# Shaping a minibinder for a DUF5082 protein

Our target was a DUF5082 domain-containing protein from Eubacteriales.

Target sequence: MTPEAATYPKLKKIKAELDNQNNLIFQAEQQRGNLEIELSDLKGLAKLTRKAELQRKIDEKTDYINRLKIGLSNMVRNYGFENMNEFYLSYKESKIAYAEYQQEVDDWKKSNDNAVTPMNKTEMMSEKLARLQKDVGKFRQNNRRTFDKEMR

Starting binder: MSEELEKLLEKTINTALEILDEQYEVAKEKSKNGGKVSPETMKLIRYNIMGIMLDMVADLLDNKEYLDFYKELERKMRKRAKKLLEEQ

In silico complex, binder last:
């Protein structure tokens, strides 16, 4: 397994978190767009009475969107990438290398009818693996992930 | 890196080495090559164990720590696998 293939599980989790942040940005931009349409549709006395309130909501949403975008950039840098493009290139390389590794494992299984199959996450070593999973779980519970704090 | 995290990673590597020894013996019993495990079989056993360990700790480590852990895990498992193959 190449270094690129070995990084894929980590980069996949990072990508899921970045996708989550991007979805929050997209949803907030849609909400701002709806407010902008409501503002442009104001007529008569409603325009005089509600314009300031709608503009305030738009400005608040814009500030929120900007904070989410800064948060996205901070996540990328905290994960050790200069920018989002560098991350996505590394992610794509890792995904391809991991697929090649999986194909090598699958080909090996077909060629070795009595050989040990590669174990899955939960098969065979359950007692030793379960003990380790418990210890990791205790550590995770006692040590919250720092990037959640940085998104504030 | 905290001392607690370092100890957890050491435990993770030691568990991986124990599982490697066990899977080697199972493969040896099932071998059609005169009770010998091929280098290709050992490589794939080793890689599968590493994937499980890396997935388990991935969210505990930043990218540099993760790569450092990968390198140390790979080095120790490759060394143990080489020794097992040479002794058979």

Every structure and binding outcome here was estimated by computation, and none was measured.

## The binder's helices and the loop before helix 3

We began with Q23A and L44M, and once this variant was adopted, the binder was predicted to bind more tightly. In helix 2, L44 had rested against the target's W108 alone, whereas methionine also reached E104 and V105. In helix 1, alanine kept the glutamine's contact with target M119. Methionine's flexible reach may have helped, though the substitutions were not tested separately. This became the working design.

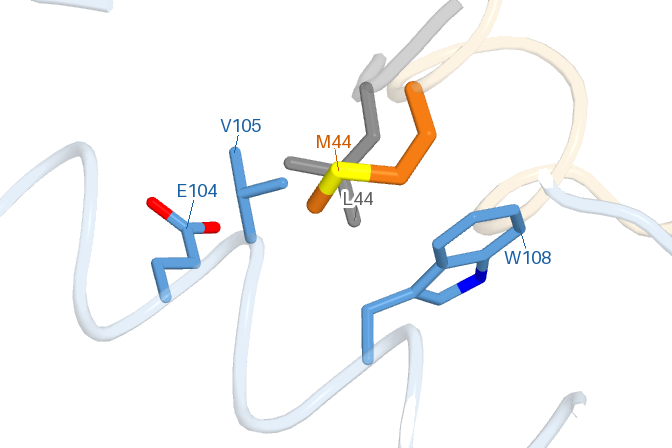
L44M beside target E104, V105 and W108, with the old side chain gray, the new one orange and target residues blue. In every panel, a dashed line is a polar contact in that particular model; the description keeps to bonds found in a majority of the models.

Next came D62T with N63L, and predicted binding went up. At the start of helix 3, N63 had only brushed the target, while leucine settled against its L11 and F81. Loop position 62 stayed on the fringe, near target K10. A nonpolar side chain meeting a nonpolar patch seemed the likelier explanation, and both substitutions were carried forward.

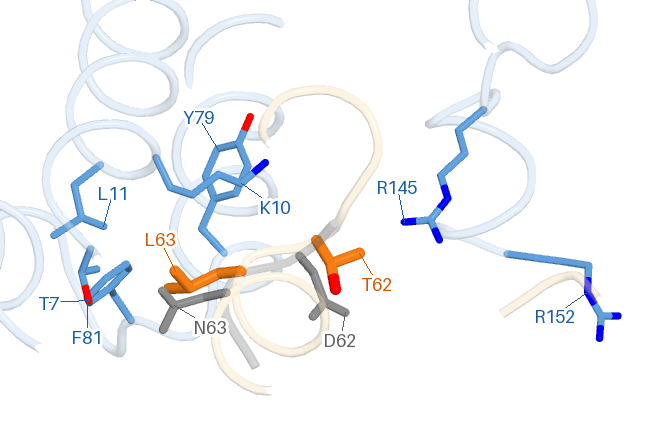
N63L and D62T near target K10, L11, Y79, F81 and R145.

T62D with Y66R appeared detrimental to predicted binding. The binder's Y66, in helix 3, had hydrogen-bonded to the backbone of target A6 and lain against A6 and K10. Arginine gave that up and put a positive charge near the lysine, probably an unfavorable trade. The restored aspartate at 62 made no lasting contact. We kept the working design.

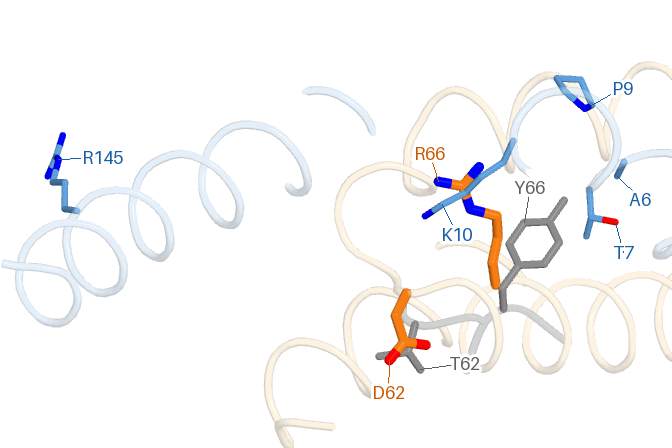
Y66R and T62D near target A6, K10 and R145.

With V26A and I52V, the binder's modelled hold on the target was essentially unchanged. Alanine in helix 1 lost the valine's contact with target P118, while valine in helix 2 still met target L129, as isoleucine had. A little trimming seemed tolerable at these sites, but the pair was not retained.

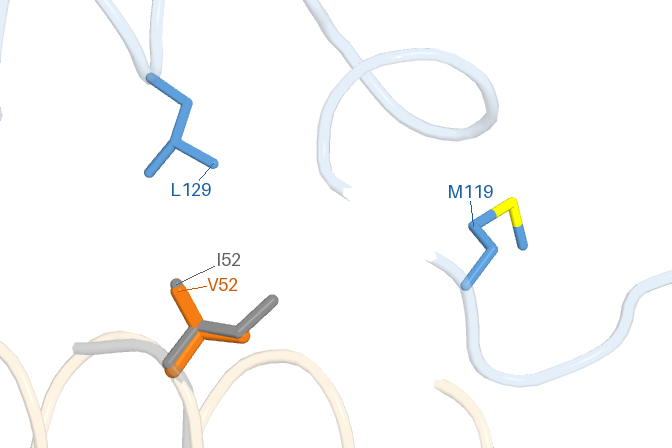
I52V beside target M119 and L129.

Given T62Y and E65M, the binder was predicted to bind far more loosely. Its T62 had grazed target K10 and R145, and E65, in helix 3, had formed a salt bridge with R145. Methionine could not supply that charge, and tyrosine may have crowded the loop. The variant could not be placed reliably on the target, so these remained guesses, and we set it aside.

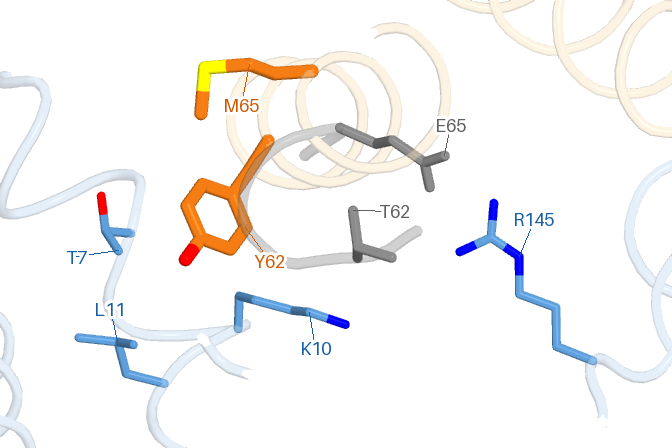
T62Y and E65M laid onto the earlier design's pose, near target K10 and R145.

## Helix 1 and the end of helix 2

For L8G with V26M, computed binding went down. The binder's L8 had nestled against target D135, V136 and F139, but glycine was left with only a faint touch on F139, and nearby L5 lost its contact there too. Methionine at 26 exchanged target P118 for M125. Glycine both removes nonpolar surface and tends to destabilize helices, making it the stronger suspect. Neither substitution was kept.

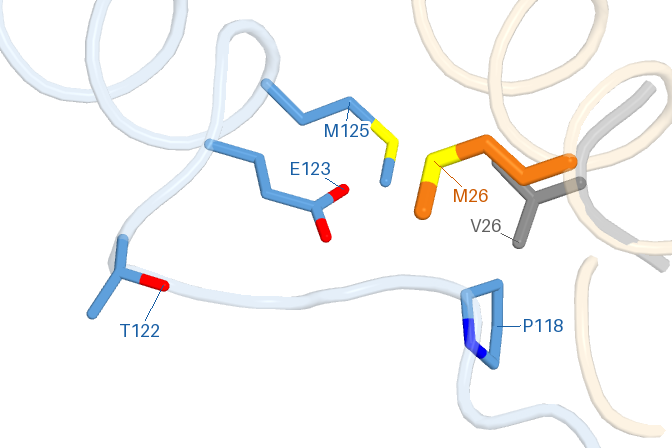
V26M near target P118, T122, E123 and M125.

A58V with L61I appeared beneficial in the prediction. At the end of helix 2, A58 had touched target K13 and hydrogen-bonded through its backbone to K10. Valine preserved both and added side-chain contact with P9 and K10, plausibly filling spare room. Loop position 61 kept its own backbone bond to K10, while the binder's D59 switched its salt bridge from target R140 to K13. This became the working design.

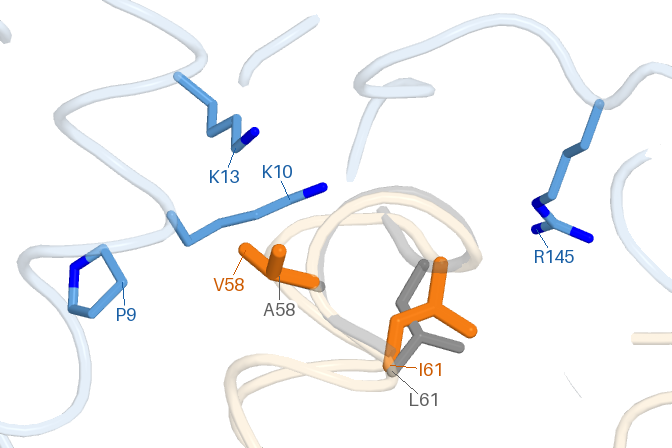
A58V and L61I near target P9, K10, K13 and R145.

## Helix 3 and the middle of helix 2

With Y66S and L67E, the predicted hold loosened sharply. Serine lost the tyrosine's hydrogen bond to target A6 and scarcely reached K10, and glutamate hardly met target T7, where leucine had rested. The binder's Y70 also lost contact with target P3. Helix 3 apparently needed its large, uncharged side chains here, and the variant was dropped.

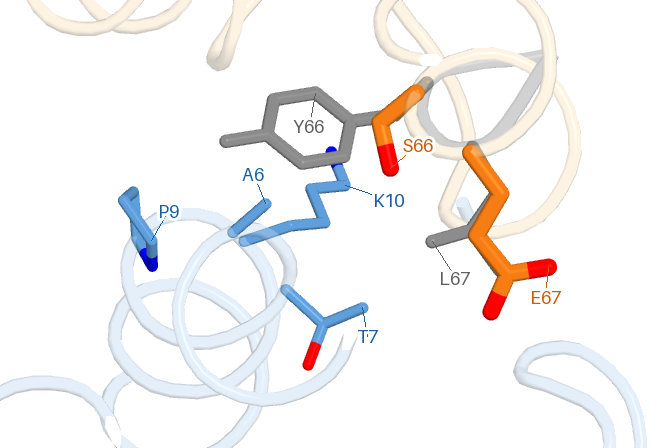
Y66S and L67E near target A6, T7, P9 and K10.

Once Y47E and I52E were introduced, the binder was expected to bind much more weakly. In helix 2, Y47 had lain against target M1 and Y101, hydrogen-bonding to both, and I52 had met target M119 and L129. No trustworthy arrangement emerged for the variant. Burying charge against these largely nonpolar partners was probably costly, though either glutamate could have been responsible. The working design stood.

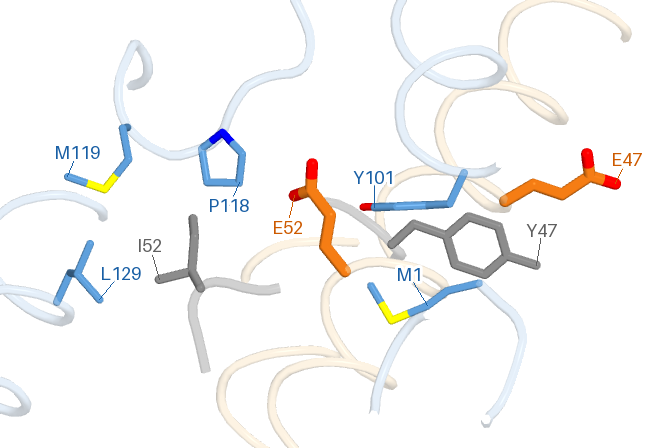
Y47E and I52E laid onto the earlier design's pose, near target M1, Y101, M119 and L129.

## The loop and the flank of helix 1

When we tried E22D with L60P, predicted binding fell. In helix 1, the shorter aspartate kept the salt bridge to target K128 but lost the glutamate's contacts with M124 and M125, including a hydrogen bond to the M125 backbone. Proline in the loop still met target F139 and R140, as leucine had. Lost reach or a constrained loop could each have mattered, and we kept neither substitution.

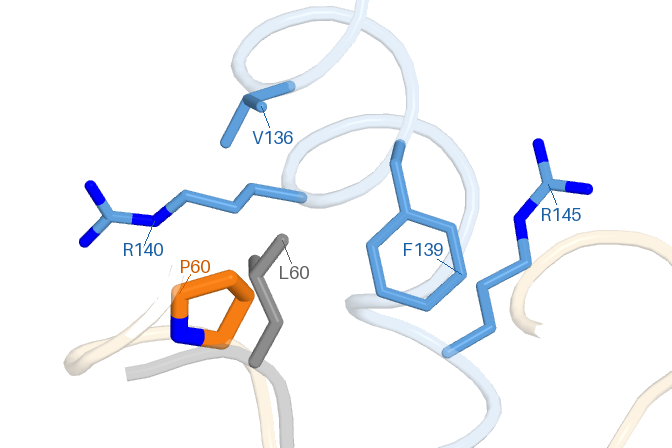
L60P near target V136, F139, R140 and R145.

E4N with L63M also appeared detrimental to modelled binding. Early in helix 1, asparagine only skimmed target F139, which glutamate had leaned against. Methionine at 63 retained target K10 and L11 and picked up T7, but lost I14 and F81. Leucine's branched shape may have suited that patch better. The working design stayed as it was.

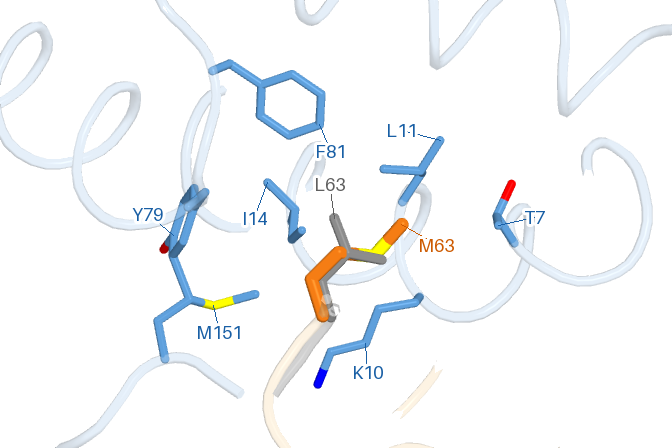
L63M among target T7, K10, L11, I14 and F81.

With T62V and E65W, the computed hold became far looser, and the variant had no dependable position on the target. In the working design, T62 had only grazed target K10, and E65 by now had no steady partner, so lost contacts did not explain the result. Replacing polar side chains with nonpolar ones may have upset the turn into helix 3. We discarded the pair.

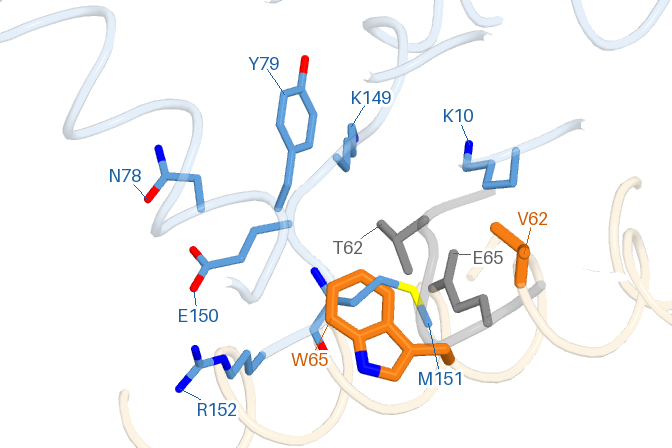
T62V and E65W laid onto the earlier design's pose, near target K10, N78, Y79 and M151.

With D59L alongside T62V, the binder was again predicted to bind far more loosely, and its placement was uncertain. In the loop, D59 had touched target F147 and K13 and formed a salt bridge with the lysine, which leucine could not do. The shared T62V raised suspicion about losing threonine's hydroxyl, but it was never tested alone. This variant was also left behind.

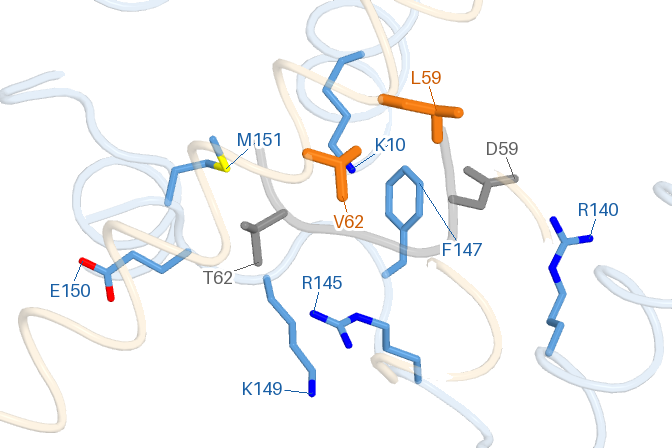
T62V and D59L laid onto the earlier design's pose, near target K10, R140, R145 and F147.

## Helix 2 along the target's W108 and Y101

For E40Y with N48M, predicted binding went up. Tyrosine kept the contact with target W108 while removing a negative charge close to target E104. The binder's N48 had made only a glancing contact with target Y101, whereas methionine reached W108, K109 and M119. Its L54 also gained contact with target M1 and A6. Less repulsion and fuller packing could both have contributed, and the pair entered the working design.

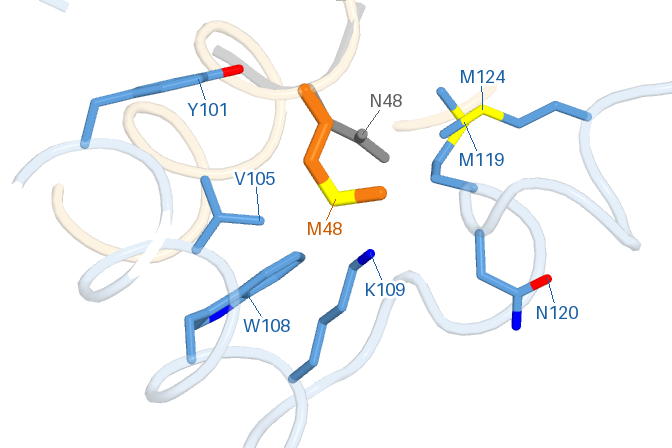
N48M among target Y101, W108, K109 and M119.

V26I with Y47G appeared inconsequential for predicted binding. Position 26 moved from target P118 to V116. Glycine lost the ring's contacts with target M1 and Y101 but kept a backbone hydrogen bond to Y101. New contacts elsewhere, including binder Y40 bonding to target E104, may have compensated. This suggested that the earlier Y47E and I52E result reflected added charge more than the missing ring. We did not adopt the pair.

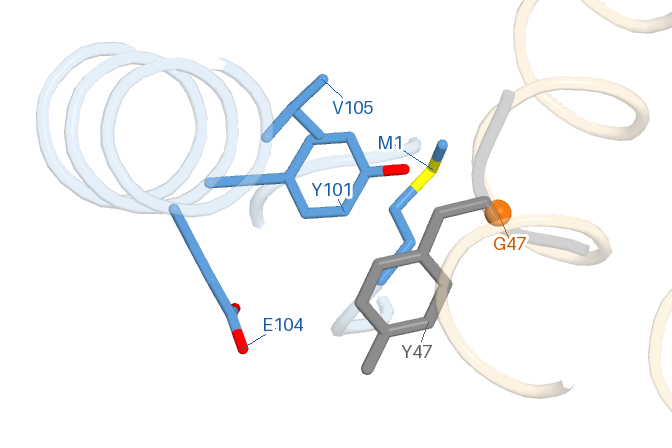
Y47G beside target M1, Y101, E104 and V105.

With S2A and G51D, the modelled hold was about the same. Near the binder's N-terminus, alanine lost a slight contact with target F139. In helix 2, where glycine had scarcely met the target, aspartate touched its M1 and hydrogen-bonded to Y98 and Y101. The cost of shedding water from a charged group may have offset those bonds. The working design was retained.

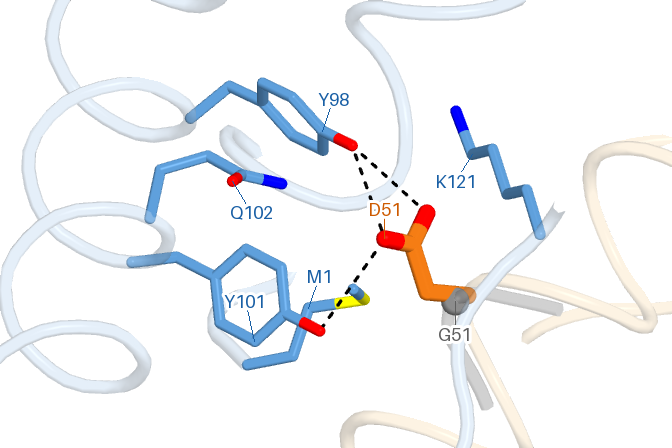
G51D beside target M1, Y98 and Y101.

## The interface as a whole

The best design overall carried Q23A, E40Y, L44M, N48M, A58V, L61I, D62T and N63L. It was predicted to bind far better than the starting binder, with a confidently modelled interface.

Final binder: MSEELEKLLEKTINTALEILDEAYEVAKEKSKNGGKVSPYTMKMIRYMIMGIMLDMVVDLITLKEYLDFYKELERKMRKRAKKLLEEQ

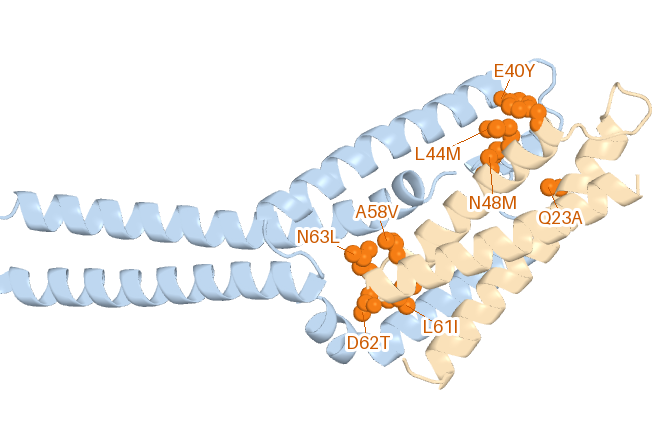
The final complex, with the target pale blue, the binder pale orange and side chains that differ from the start as orange spheres.

So what did this target want? Substitutions always came in pairs, which left individual preferences as inferences, but the predictions favored well-fitted nonpolar side chains on several patches. Binder Y40, M44 and M48 gathered around target W108, V58 lay against target P9, K10 and K13, and L63 met target L11, I14 and F81. The predictions also favored keeping L8 against target F139, a branched nonpolar residue at 52 against target L129, and Y66 and L67 along target A6, T7 and K10.

Around those patches, they favored a long acidic side chain at binder position 22 for target K128, aspartate at 59 for target K13 and R140, and polar residues at 62 and 65. Positions 26, 47 and 51 were more forgiving, and extra contacts did not always improve predicted binding. The changes to avoid, on this computed evidence, were glycine at 8, proline at 60, positive charge facing target K10, glutamates against the nonpolar patches, and greasy replacements at 59, 62 and 65.